A binder to this site on a HEAT repeat domain-containing protein from Cyanophyceae faces a mixed chemical problem. The helical surface sets nonpolar side chains among glutamates, lysines and other polar groups, which are costly to strip of water unless they find new partners. The binder here is a nanobody (VHH). All structures and binding effects come from computational assessment of predicted complexes, and none is measured.

Target sequence: MDKSIKVDSVVGGVLSTGEVGRDIVVNNLAAEEKTTLKEAAAEIKELLDRLSSTYPTTTVEEKANVAAKAIEEIKKKPDSKAKVFKALKAGGKAALIKLTDHPVIDILVSMLESLLKDGK

Starting nanobody: DVQLVESGGGLVQAGGSLRLSCAASGFTSIDLFDYWGRQAPGKGREWVSGIIVADGSTAYASSVKGRFTISRDNAKNTLYLQMNNLKPEDTALYYCAKWALGDDTVYDYWGQGTQVTVSS

Folding the sequences together gives this model.
């Protein structure tokens, strides 16, 4: 039996889901989606800049490490988790990558999408 | 629970090849990064090679680049390390490891390792 298990206790977030209705709700949803994308990108950018000031990001392993640390921080903050996953559910991957513009963003978004597909 | 079991180690002459396997089983957390490490007698642990599960990107320590190849078989949930042109300084206990997300925390799991001994 393997004994190489590292366990940390963390406070998890909760994803909200819902179906929106017709034109009026769609207009509000589009504005909300734009705001959510901008807020998510700003939070991710700030987070990645802070982590990359402490940890190297030159190699794939180094980028994966920063991405893993970013995921932990995002999931530990319910407001941040909600914004980021809401943006990804709305199909905002390309926008998040472009708005964040960071060497780690592609890897991070790929990992986050994998989490969404597997039910988090 | 996740279990990691390495196999494929052994005694080999310098210049030879070995293929290591790491079978993972147990509770299905979300895999982020799989890697091989090694520990030579009387020395600390050394990172050898890793692979990002989401996009397949690989990385290698400079000491093994061009000689070792990491790969992953998702259907078998198995990680591999093909080691070619082995040198005496590659002698070590080789262990597989995995960064996986449970709840809101990324865990670093390790196996017990498989011994590789390279004779001159």
């Amino acid at each position: 039996m393997d004994k190489s298990i590292k366990v940390d206790s963390v406070v998890g977030g909760v994803l909200s889901t819902g179906e929106v209705g017709r034109d009026i709700v769609v207009n509000n949803l589009a504005a909300e989606e734009k705001t959510t994308l901008k807020e998510a990108a700003a939070e991710i950018k700030e987070l990645l800049d802070r982590l990359s000031s402490t940890y190297p990001t030159t190699t794939v392993e180094e980028k994966a490490n920063v991405a893993a640390k970013a995921i932990e921080e995002i999931k530990k903050k319910p407001d941040s988790k909600a914004k980021v996953f809401k943006a990804l559910k709305a199909g905002g991957k390309a926008a998040l990558i472009k708005l964040t513009d960071h060497p780690v963003i592609d890897i991070l978004v790929s990992m986050l999408e994998s989490l969404l597909k597997d039910g988090k | 629970d996740v279990q990691l079991v390495e196999s494929g180690g052994g005694l080999v002459q310098a210049g030879g090849s070995l293929r290591l396997s790491c079978a993972a089983s147990g509770f299905t957390s979300i895999d982020l990064f799989d890697y091989w490490g090694r520990q030579a007698p009387g020395k600390g642990r050394e990172w050898v090679s890793g692979i990002i599960v989401a996009d397949g990107s690989t990385a290698y320590a400079s000491s093994v680049k061009g000689r070792f190849t990491i790969s992953r078989d998702n259907a078998k949930n198995t990680l591999y390390l093909q080691m070619n042109n082995l040198k005496p300084e590659d002698t070590a206990l080789y262990y597989c490891a995995k960064w996986a997300l449970g709840d809101d925390t990324v865990y670093d799991y390790w196996g017990q390792g498989t011994q590789v001994t390279v004779s001159s």

Residues are numbered sequentially along each chain, not by an antibody scheme. Every replacement is made in the nanobody, and each trial builds on and is compared with the template, meaning the best design so far.

## Trial 1: positions 105 and 106

The replacements p.Thr105Gly and p.Val106Pro alter CDR3. Thr105 only grazes target Glu72, while Val106 rests against target Ala68 and Glu72 and hydrogen-bonds to the latter through its backbone. Predicted affinity falls sharply, and the starting design remains the template. No reliable pose emerges. Proline lacks a backbone NH and may break the hydrogen bond, though glycine could also loosen the loop.

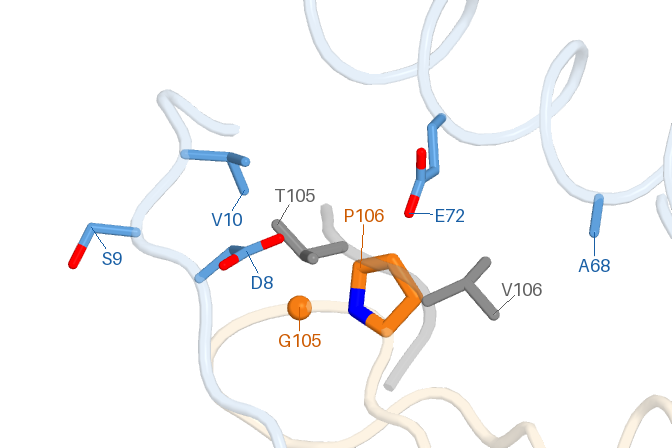
Replacements p.Val106Pro and p.Thr105Gly are overlaid on the template's pose, with old side chains gray, new ones orange and target residues, including Ala68 and Glu72, blue. The close-ups each come from a single predicted structure, whose polar contacts are dashed; the text follows the consensus of the predictions, so the two can differ.

## Trial 2: position 32

In CDR1, p.Leu32Ala shortens a side chain that lies against target Ile71 and Met111. This alone is predicted to weaken binding greatly, so leucine stays. The variant cannot be placed with confidence; alanine is probably too short to reach these nonpolar partners.

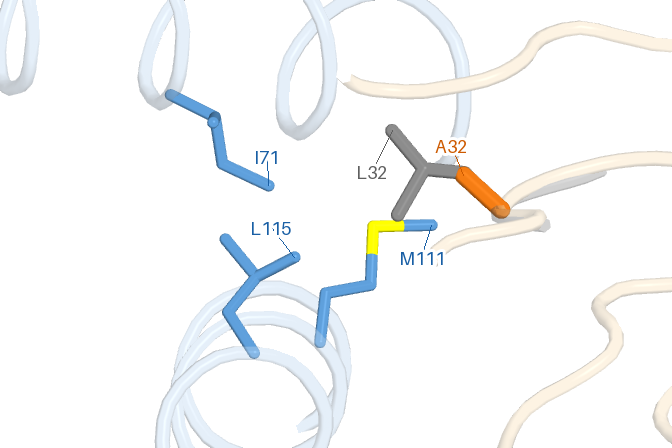
Here p.Leu32Ala is laid onto the template's pose beside target Ile71, Met111 and Leu115.

## Trial 3: position 32

With p.Leu32Phe, an aromatic ring takes the place of the same leucine beside target Ile71 and Met111. The variant underperforms badly in silico and is dropped. Its pose is uncertain, but the alanine and phenylalanine results together suggest that this spot selects for shape as well as hydrophobicity.

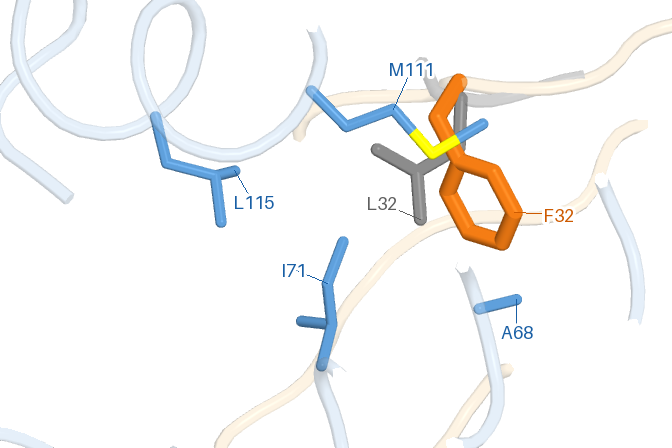
An overlay on the template's pose shows p.Leu32Phe with target Ala68, Ile71 and Met111.

## Trial 4: positions 54, 101 and 104

This trial combines p.Ala54Tyr, p.Leu101Arg and p.Asp104His. Ala54 touches target Ser110, Leu101 covers target Ile71, Lys75 and Leu115, and Asp104 forms a salt bridge with that lysine. The set is predicted to destabilize the complex severely and is discarded. No dependable pose results. Adding a positive charge while removing a negative one near the lysine is a plausible cause, as is crowding by tyrosine.

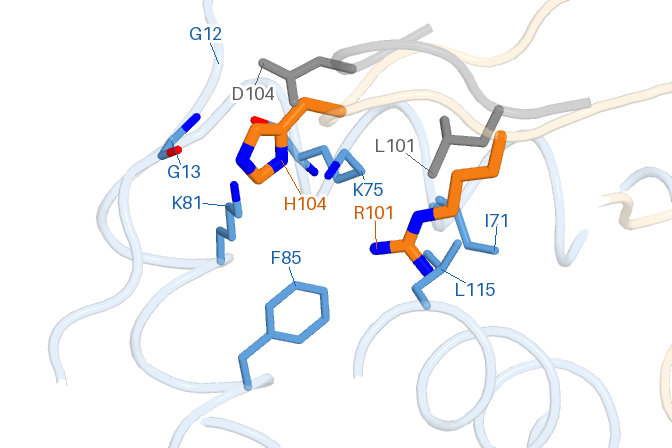
Target Ile71, Lys75 and Leu115 accompany p.Asp104His and p.Leu101Arg, superimposed on the template's pose.

## Trial 5: positions 54, 107 and 108

Next come p.Ala54Thr, p.Tyr107Leu and p.Asp108Tyr. Ala54 sits against target Ser110, Tyr107 has no consistent partner, and Asp108 brushes target Ser4 and Ile5. Predicted affinity falls, leaving the template unchanged. The new contacts are too uncertain to explain why.

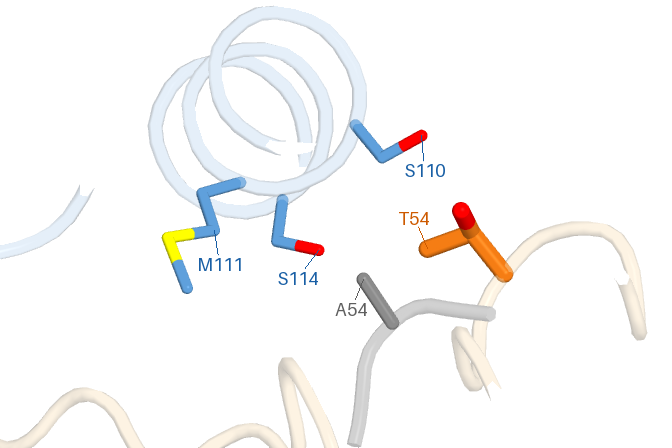
Replacement p.Ala54Thr appears with target Ser110, Met111 and Ser114.

## Trial 6: positions 52 and 106

The pair p.Ile52Phe and p.Val106Arg enlarges two branched residues. Ile52 in CDR2 meets target Val60, Ala64 and Ile107, and Val106 meets target Ala68 and Glu72. The pair is predicted to diminish binding and is not kept. Without a trustworthy pose, crowding at either position is only a possibility.

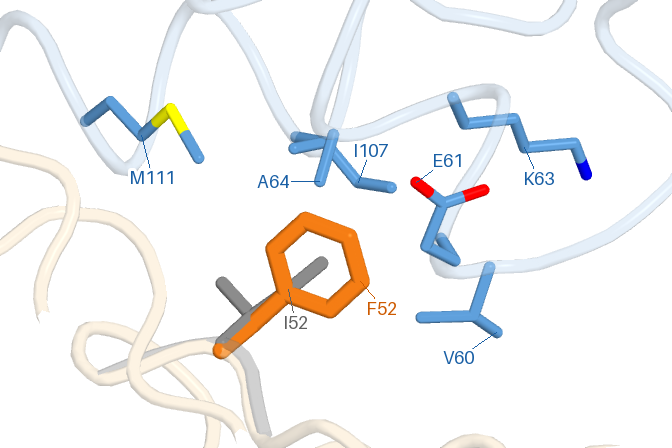
On the template's pose, p.Ile52Phe is drawn with target Val60, Ala64 and Ile107.

## Trial 7: position 104

On its own, p.Asp104Phe removes the carboxylate that pairs with target Lys75. The variant underperforms by a wide margin in silico, so aspartate stays. No clear binding mode is found. Losing the salt bridge is a likely cost, though the bulky ring may add its own.

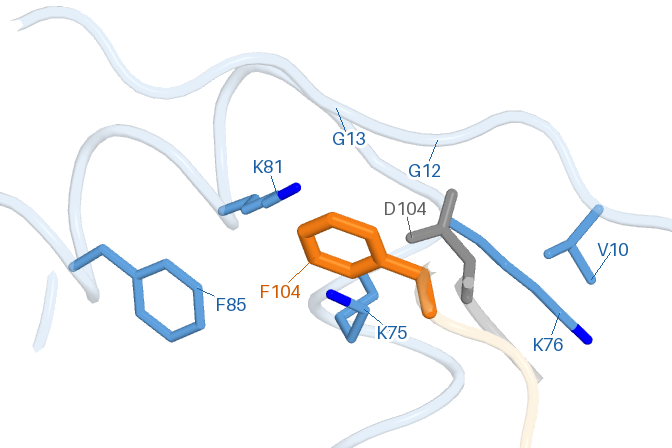
Replacement p.Asp104Phe is overlaid on the template's pose near target Lys75, Lys76 and Phe85.

## Trial 8: positions 52 and 101

Here p.Ile52Val trims the side chain on target Val60, Ala64 and Ile107, while p.Leu101His changes the one on target Ile71, Lys75 and Leu115. A steep fall in predicted affinity rules the pair out. The pose is unresolved, but a shorter residue and a more polar one could each erode nonpolar packing.

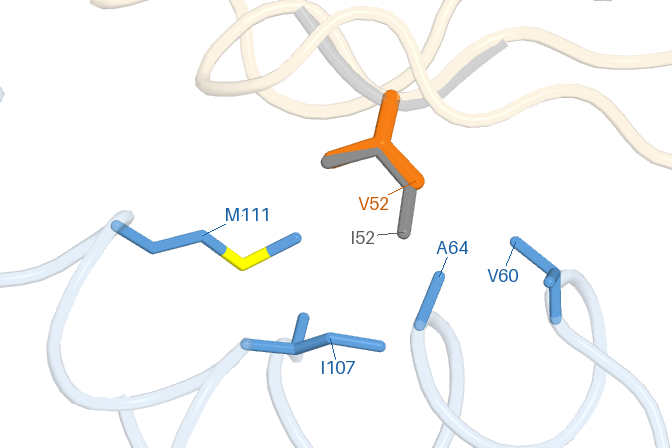
Target Val60, Ala64 and Ile107 are shown with p.Ile52Val, laid onto the template's pose.

## Trial 9: positions 30, 105 and 108

The replacements are p.Ile30Tyr, p.Thr105Arg and p.Asp108His. Ile30 in CDR1 leans on target Leu115 and Asp118, whereas Thr105 only skims target Glu72, and Asp108 target Ser4 and Ile5. Together they are predicted to strengthen binding, and all three enter the template.

Tyr30 keeps the old partners, reaches target Lys120, and hydrogen-bonds to target Asp118 and to both side chain and backbone of target Ser114. Arg105 and His108 make little or no contact. The pose shifts, taking Ile52 and Trp99 off target Ala64 and Leu101 off target Ile71. A hydroxyl-bearing ring seems suited to this partly polar patch, although its contribution is not isolated.

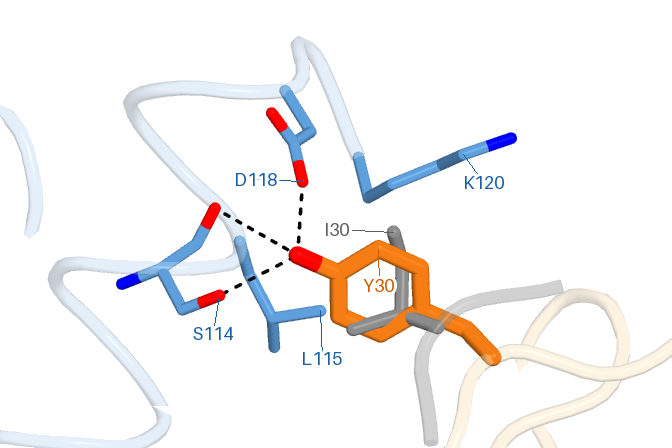
Replacement p.Ile30Tyr is shown with target Ser114, Leu115, Asp118 and Lys120.

## Trial 10: positions 32 and 106

In this trial p.Leu32Asn puts an amide where leucine meets target Ile71 and Met111, and p.Val106Leu lengthens the residue on target Ala68 and Glu72. The combination is predicted to weaken binding markedly and is set aside. No convincing pose forms. Asparagine probably suits those nonpolar partners poorly, and the longer Leu106 may not fit.

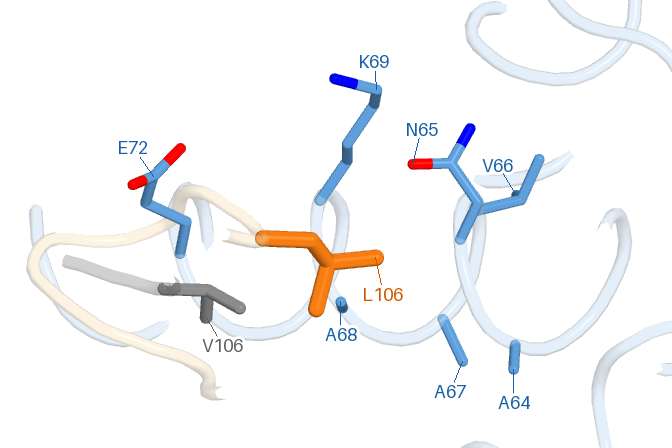
Superimposed on the template's pose, p.Val106Leu appears with target Ala68, Lys69 and Glu72.

## Trial 11: position 33

The single replacement p.Phe33Trp enlarges the CDR1 ring lying against target Glu61 and Ala64. Predicted affinity rises, and the variant becomes the template. Trp33 retains both contacts and adds a hydrogen bond to target Asn65. As the pose shifts, Leu32 gains target Ala68 and Trp99 gains target Lys69. The benefit plausibly comes from a ring that can both pack and donate a hydrogen bond.

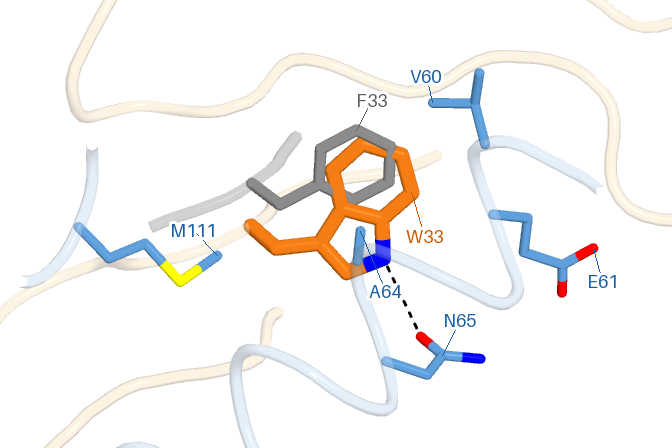
Target Glu61, Ala64 and Asn65 are drawn around p.Phe33Trp.

## Trial 12: position 101

With p.Leu101Tyr, a phenol replaces the leucine now touching target Lys75 and Leu115. It is predicted to destabilize the complex greatly, and leucine is retained. Tyr101 keeps both partners, adds target Ile71 and hydrogen-bonds to the lysine, but the pose moves. Although Trp33 gains target Val60, Leu32 leaves target Ala68, Ile52 leaves target Ile107, and Asp55 loses a hydrogen bond to target Ser110. The local gains appear to cost fit elsewhere.

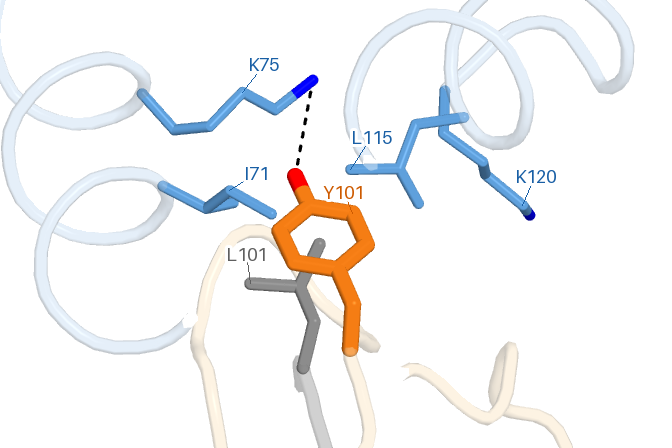
Replacement p.Leu101Tyr is seen with target Ile71, Lys75 and Leu115.

## Trial 13: positions 32, 99 and 101

This variant carries p.Leu32Phe, p.Trp99Tyr and p.Leu101Ile. Leu32 contacts target Ala68, Ile71 and Met111; Trp99 lies along target Asn65, Ala68 and Lys69, hydrogen-bonding to the first; Leu101 touches target Lys75 and Leu115. In silico it underperforms heavily and is abandoned. No reliable pose is available. Phe32 is suspect, given trial 3, but the other replacements may contribute.

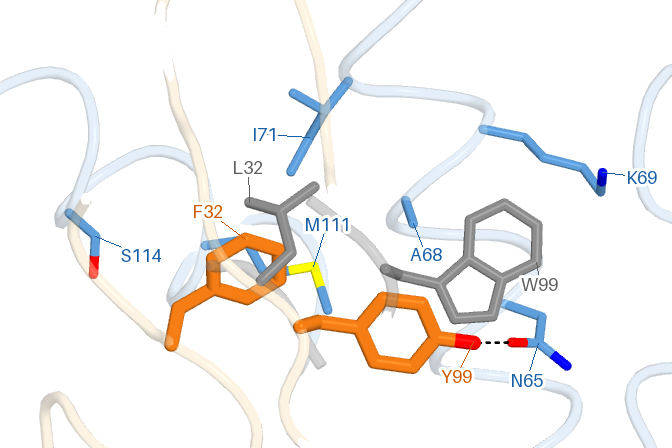
Replacements p.Trp99Tyr and p.Leu32Phe appear with target Asn65, Ala68, Ile71 and Met111.

## Trial 14: positions 32, 103 and 105

Here p.Leu32Ile joins p.Asp103Glu and p.Arg105Thr. Leu32 nestles against target Ala68, Ile71 and Met111, while Asp103 and Arg105 just graze target Lys75 and Glu72, respectively. Predicted affinity falls far below that of the template, which stands. The pose is indeterminate; isoleucine's branch nearer the backbone may spoil the fit, though it is not tested alone.

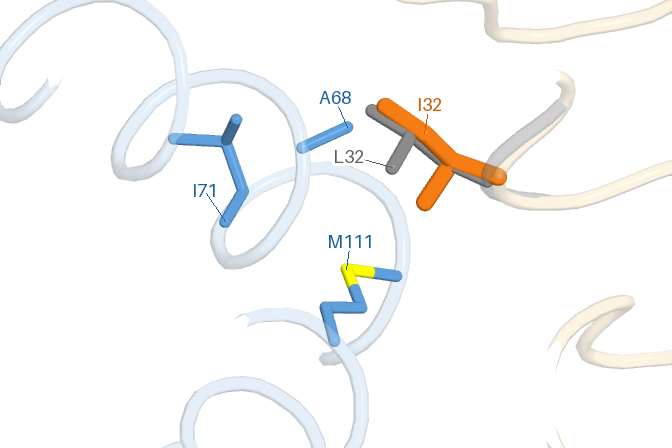
An overlay on the template's pose places p.Leu32Ile beside target Ala68, Ile71 and Met111.

## Trial 15: positions 33 and 35

Both p.Trp33Tyr and p.Tyr35Lys lie in CDR1. Trp33 contacts target Glu61 and Ala64 and hydrogen-bonds to target Asn65, whereas Tyr35 has no stable partner. The pair is predicted to boost binding substantially and is carried forward.

Tyr33 preserves the packing and hydrogen-bonds to target Glu61, which also gains a salt bridge from Lys35 and a hydrogen bond from framework Trp47. Ile52 picks up target Val60 and Met111. Tyr30 loses its contact with target Lys120 and its hydrogen bonds to target Asp118 and the Ser114 backbone. Surrounding the glutamate with donors and a countercharge probably outweighs those losses, although the two replacements cannot be credited separately.

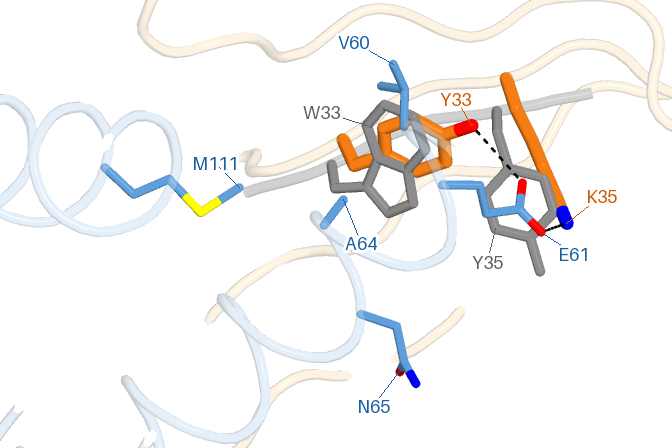
Replacements p.Trp33Tyr and p.Tyr35Lys are shown with target Val60, Glu61, Ala64 and Asn65.

## Trial 16: positions 32, 104 and 105

The set comprises p.Leu32Ile, p.Asp104Lys and p.Arg105Asn. Leu32 spans target Ala68, Ile71 and Met111, Asp104 now rests on target Lys76, and Arg105 brushes target Glu72. The variant underperforms in silico and is not adopted. Ile32 keeps only the methionine, while Lys104 touches target Lys76 and Asn105 hydrogen-bonds to it. Ile52 trades target Met111 for Ala64, and Lys35 loses packing against target Glu61. Reduced nonpolar contact and neighbouring positive charges may both matter.

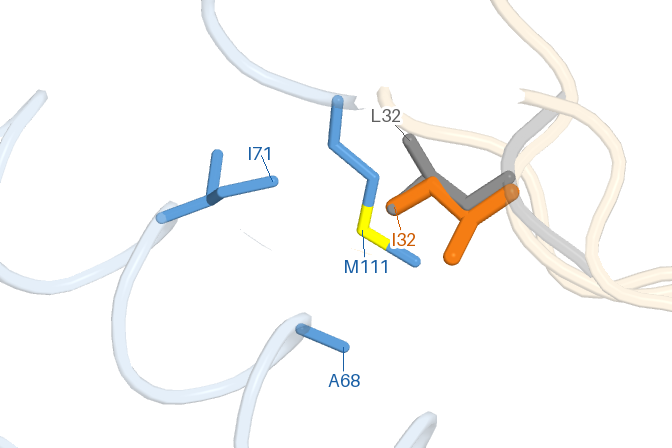
Target Ala68, Ile71 and Met111 are drawn with p.Leu32Ile.

## Trial 17: positions 33, 52 and 99

Replacements p.Tyr33Met, p.Ile52Phe and p.Trp99Asn affect all three CDRs. Tyr33 and Trp99 both contact target Glu61 and Ala64, Trp99 also meets target Asn65, and Ile52 covers target Val60, Ile107 and Met111. They are predicted to diminish binding drastically, and none is kept. No credible pose remains, perhaps because two rings and a hydrogen bond disappear from around the glutamate.

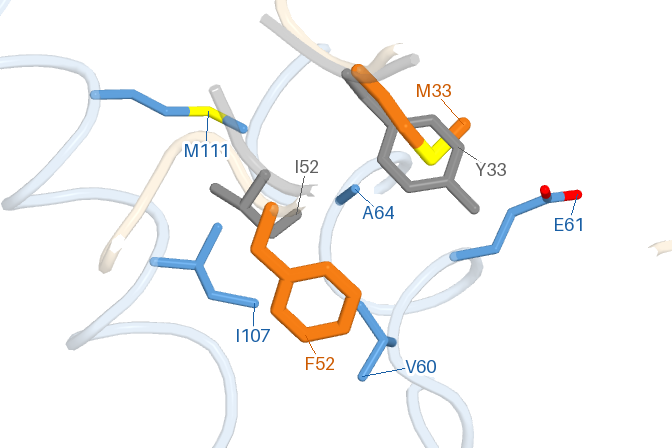
Laid onto the template's pose, p.Ile52Phe and p.Tyr33Met appear with target Val60, Glu61 and Ile107.

## Trial 18: positions 99, 101 and 104

CDR3 receives p.Trp99Asn, p.Leu101Trp and p.Asp104Lys. Trp99 lies on target Glu61, Ala64 and Asn65, Leu101 on target Ile71, Lys75 and Leu115, and Asp104 on target Lys76. Predicted affinity falls, so the template holds. Asn99 offers only a hydrogen bond to target Asn65, Trp101 adds target Glu72, and Lys104 has no lasting contact. Losses elsewhere include Asp103's backbone bond to target Lys75. Extra bulk at position 101 apparently fails to offset the missing contacts.

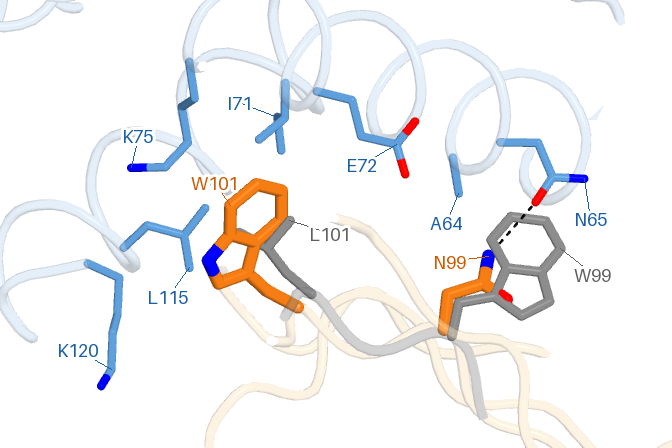
Replacements p.Leu101Trp and p.Trp99Asn are seen with target Asn65, Ile71, Glu72 and Lys75.

## Trial 19: positions 30, 32 and 59

This trial applies p.Tyr30Phe, p.Leu32Tyr and p.Ala59Ser. Tyr30 hydrogen-bonds to target Ser114 and touches target Leu115 and Asp118; Leu32 meets target Ala68, Ile71 and Met111; Ala59 abuts target Val60. The set is predicted to weaken binding severely and is rejected. Phe30 lacks the hydrogen bond and exchanges target Asp118 for Met111, Tyr32 exchanges target Ile71 for Ala64, and Ser59 keeps its partner. The lost hydroxyl and an oversized residue 32 are both plausible causes.

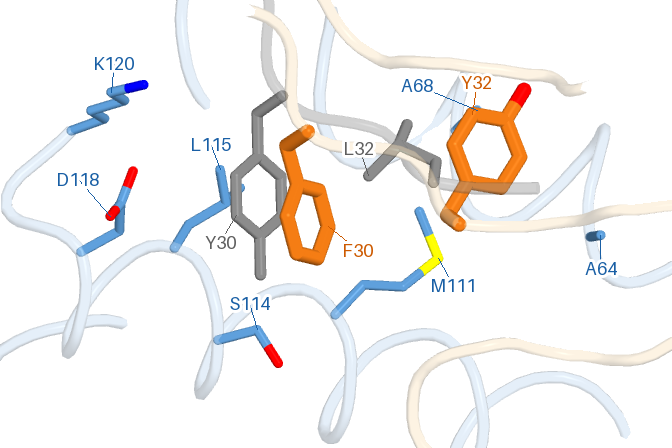
Target Ala64, Met111, Ser114 and Asp118 accompany p.Tyr30Phe and p.Leu32Tyr.

## The resulting design

The best design is that of trial 15, which far outperforms the start in silico and has a confidently predicted interface. Relative to the start, it carries p.Ile30Tyr, p.Phe33Tyr, p.Tyr35Lys, p.Thr105Arg and p.Asp108His.

Final nanobody: DVQLVESGGGLVQAGGSLRLSCAASGFTSYDLYDKWGRQAPGKGREWVSGIIVADGSTAYASSVKGRFTISRDNAKNTLYLQMNNLKPEDTALYYCAKWALGDDRVYHYWGQGTQVTVSS

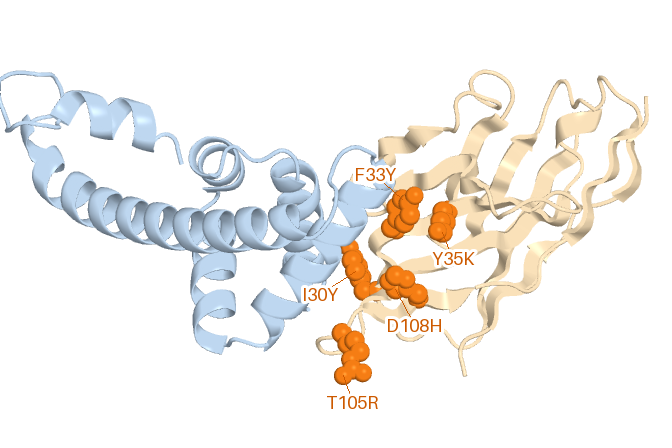
The whole final complex shows the target in pale blue and the nanobody in pale orange, with side chains that differ from the start as orange spheres.

## What this target wants

The predictions favor closely fitted aliphatic side chains on the nonpolar surface: Leu32 against target Ala68, Ile71 and Met111, and Leu101 against target Ile71, Lys75 and Leu115. Keeping Ile52, Trp99 and Val106, with its backbone bond to target Glu72, also looks favorable, though that evidence comes only from combined replacements.

Around this core, they favor matched polar partners: a hydrogen-bonding ring at binder position 33 and lysine at 35 for target Glu61, tyrosine at 30 for target Ser114, and aspartate at 104 near target Lys75 and Lys76. They disfavor reshaping Leu32, placing rings or a positive charge at 101, and giving up the acid at 104. An added contact seems worthwhile only when the rest of the modelled interface still fits.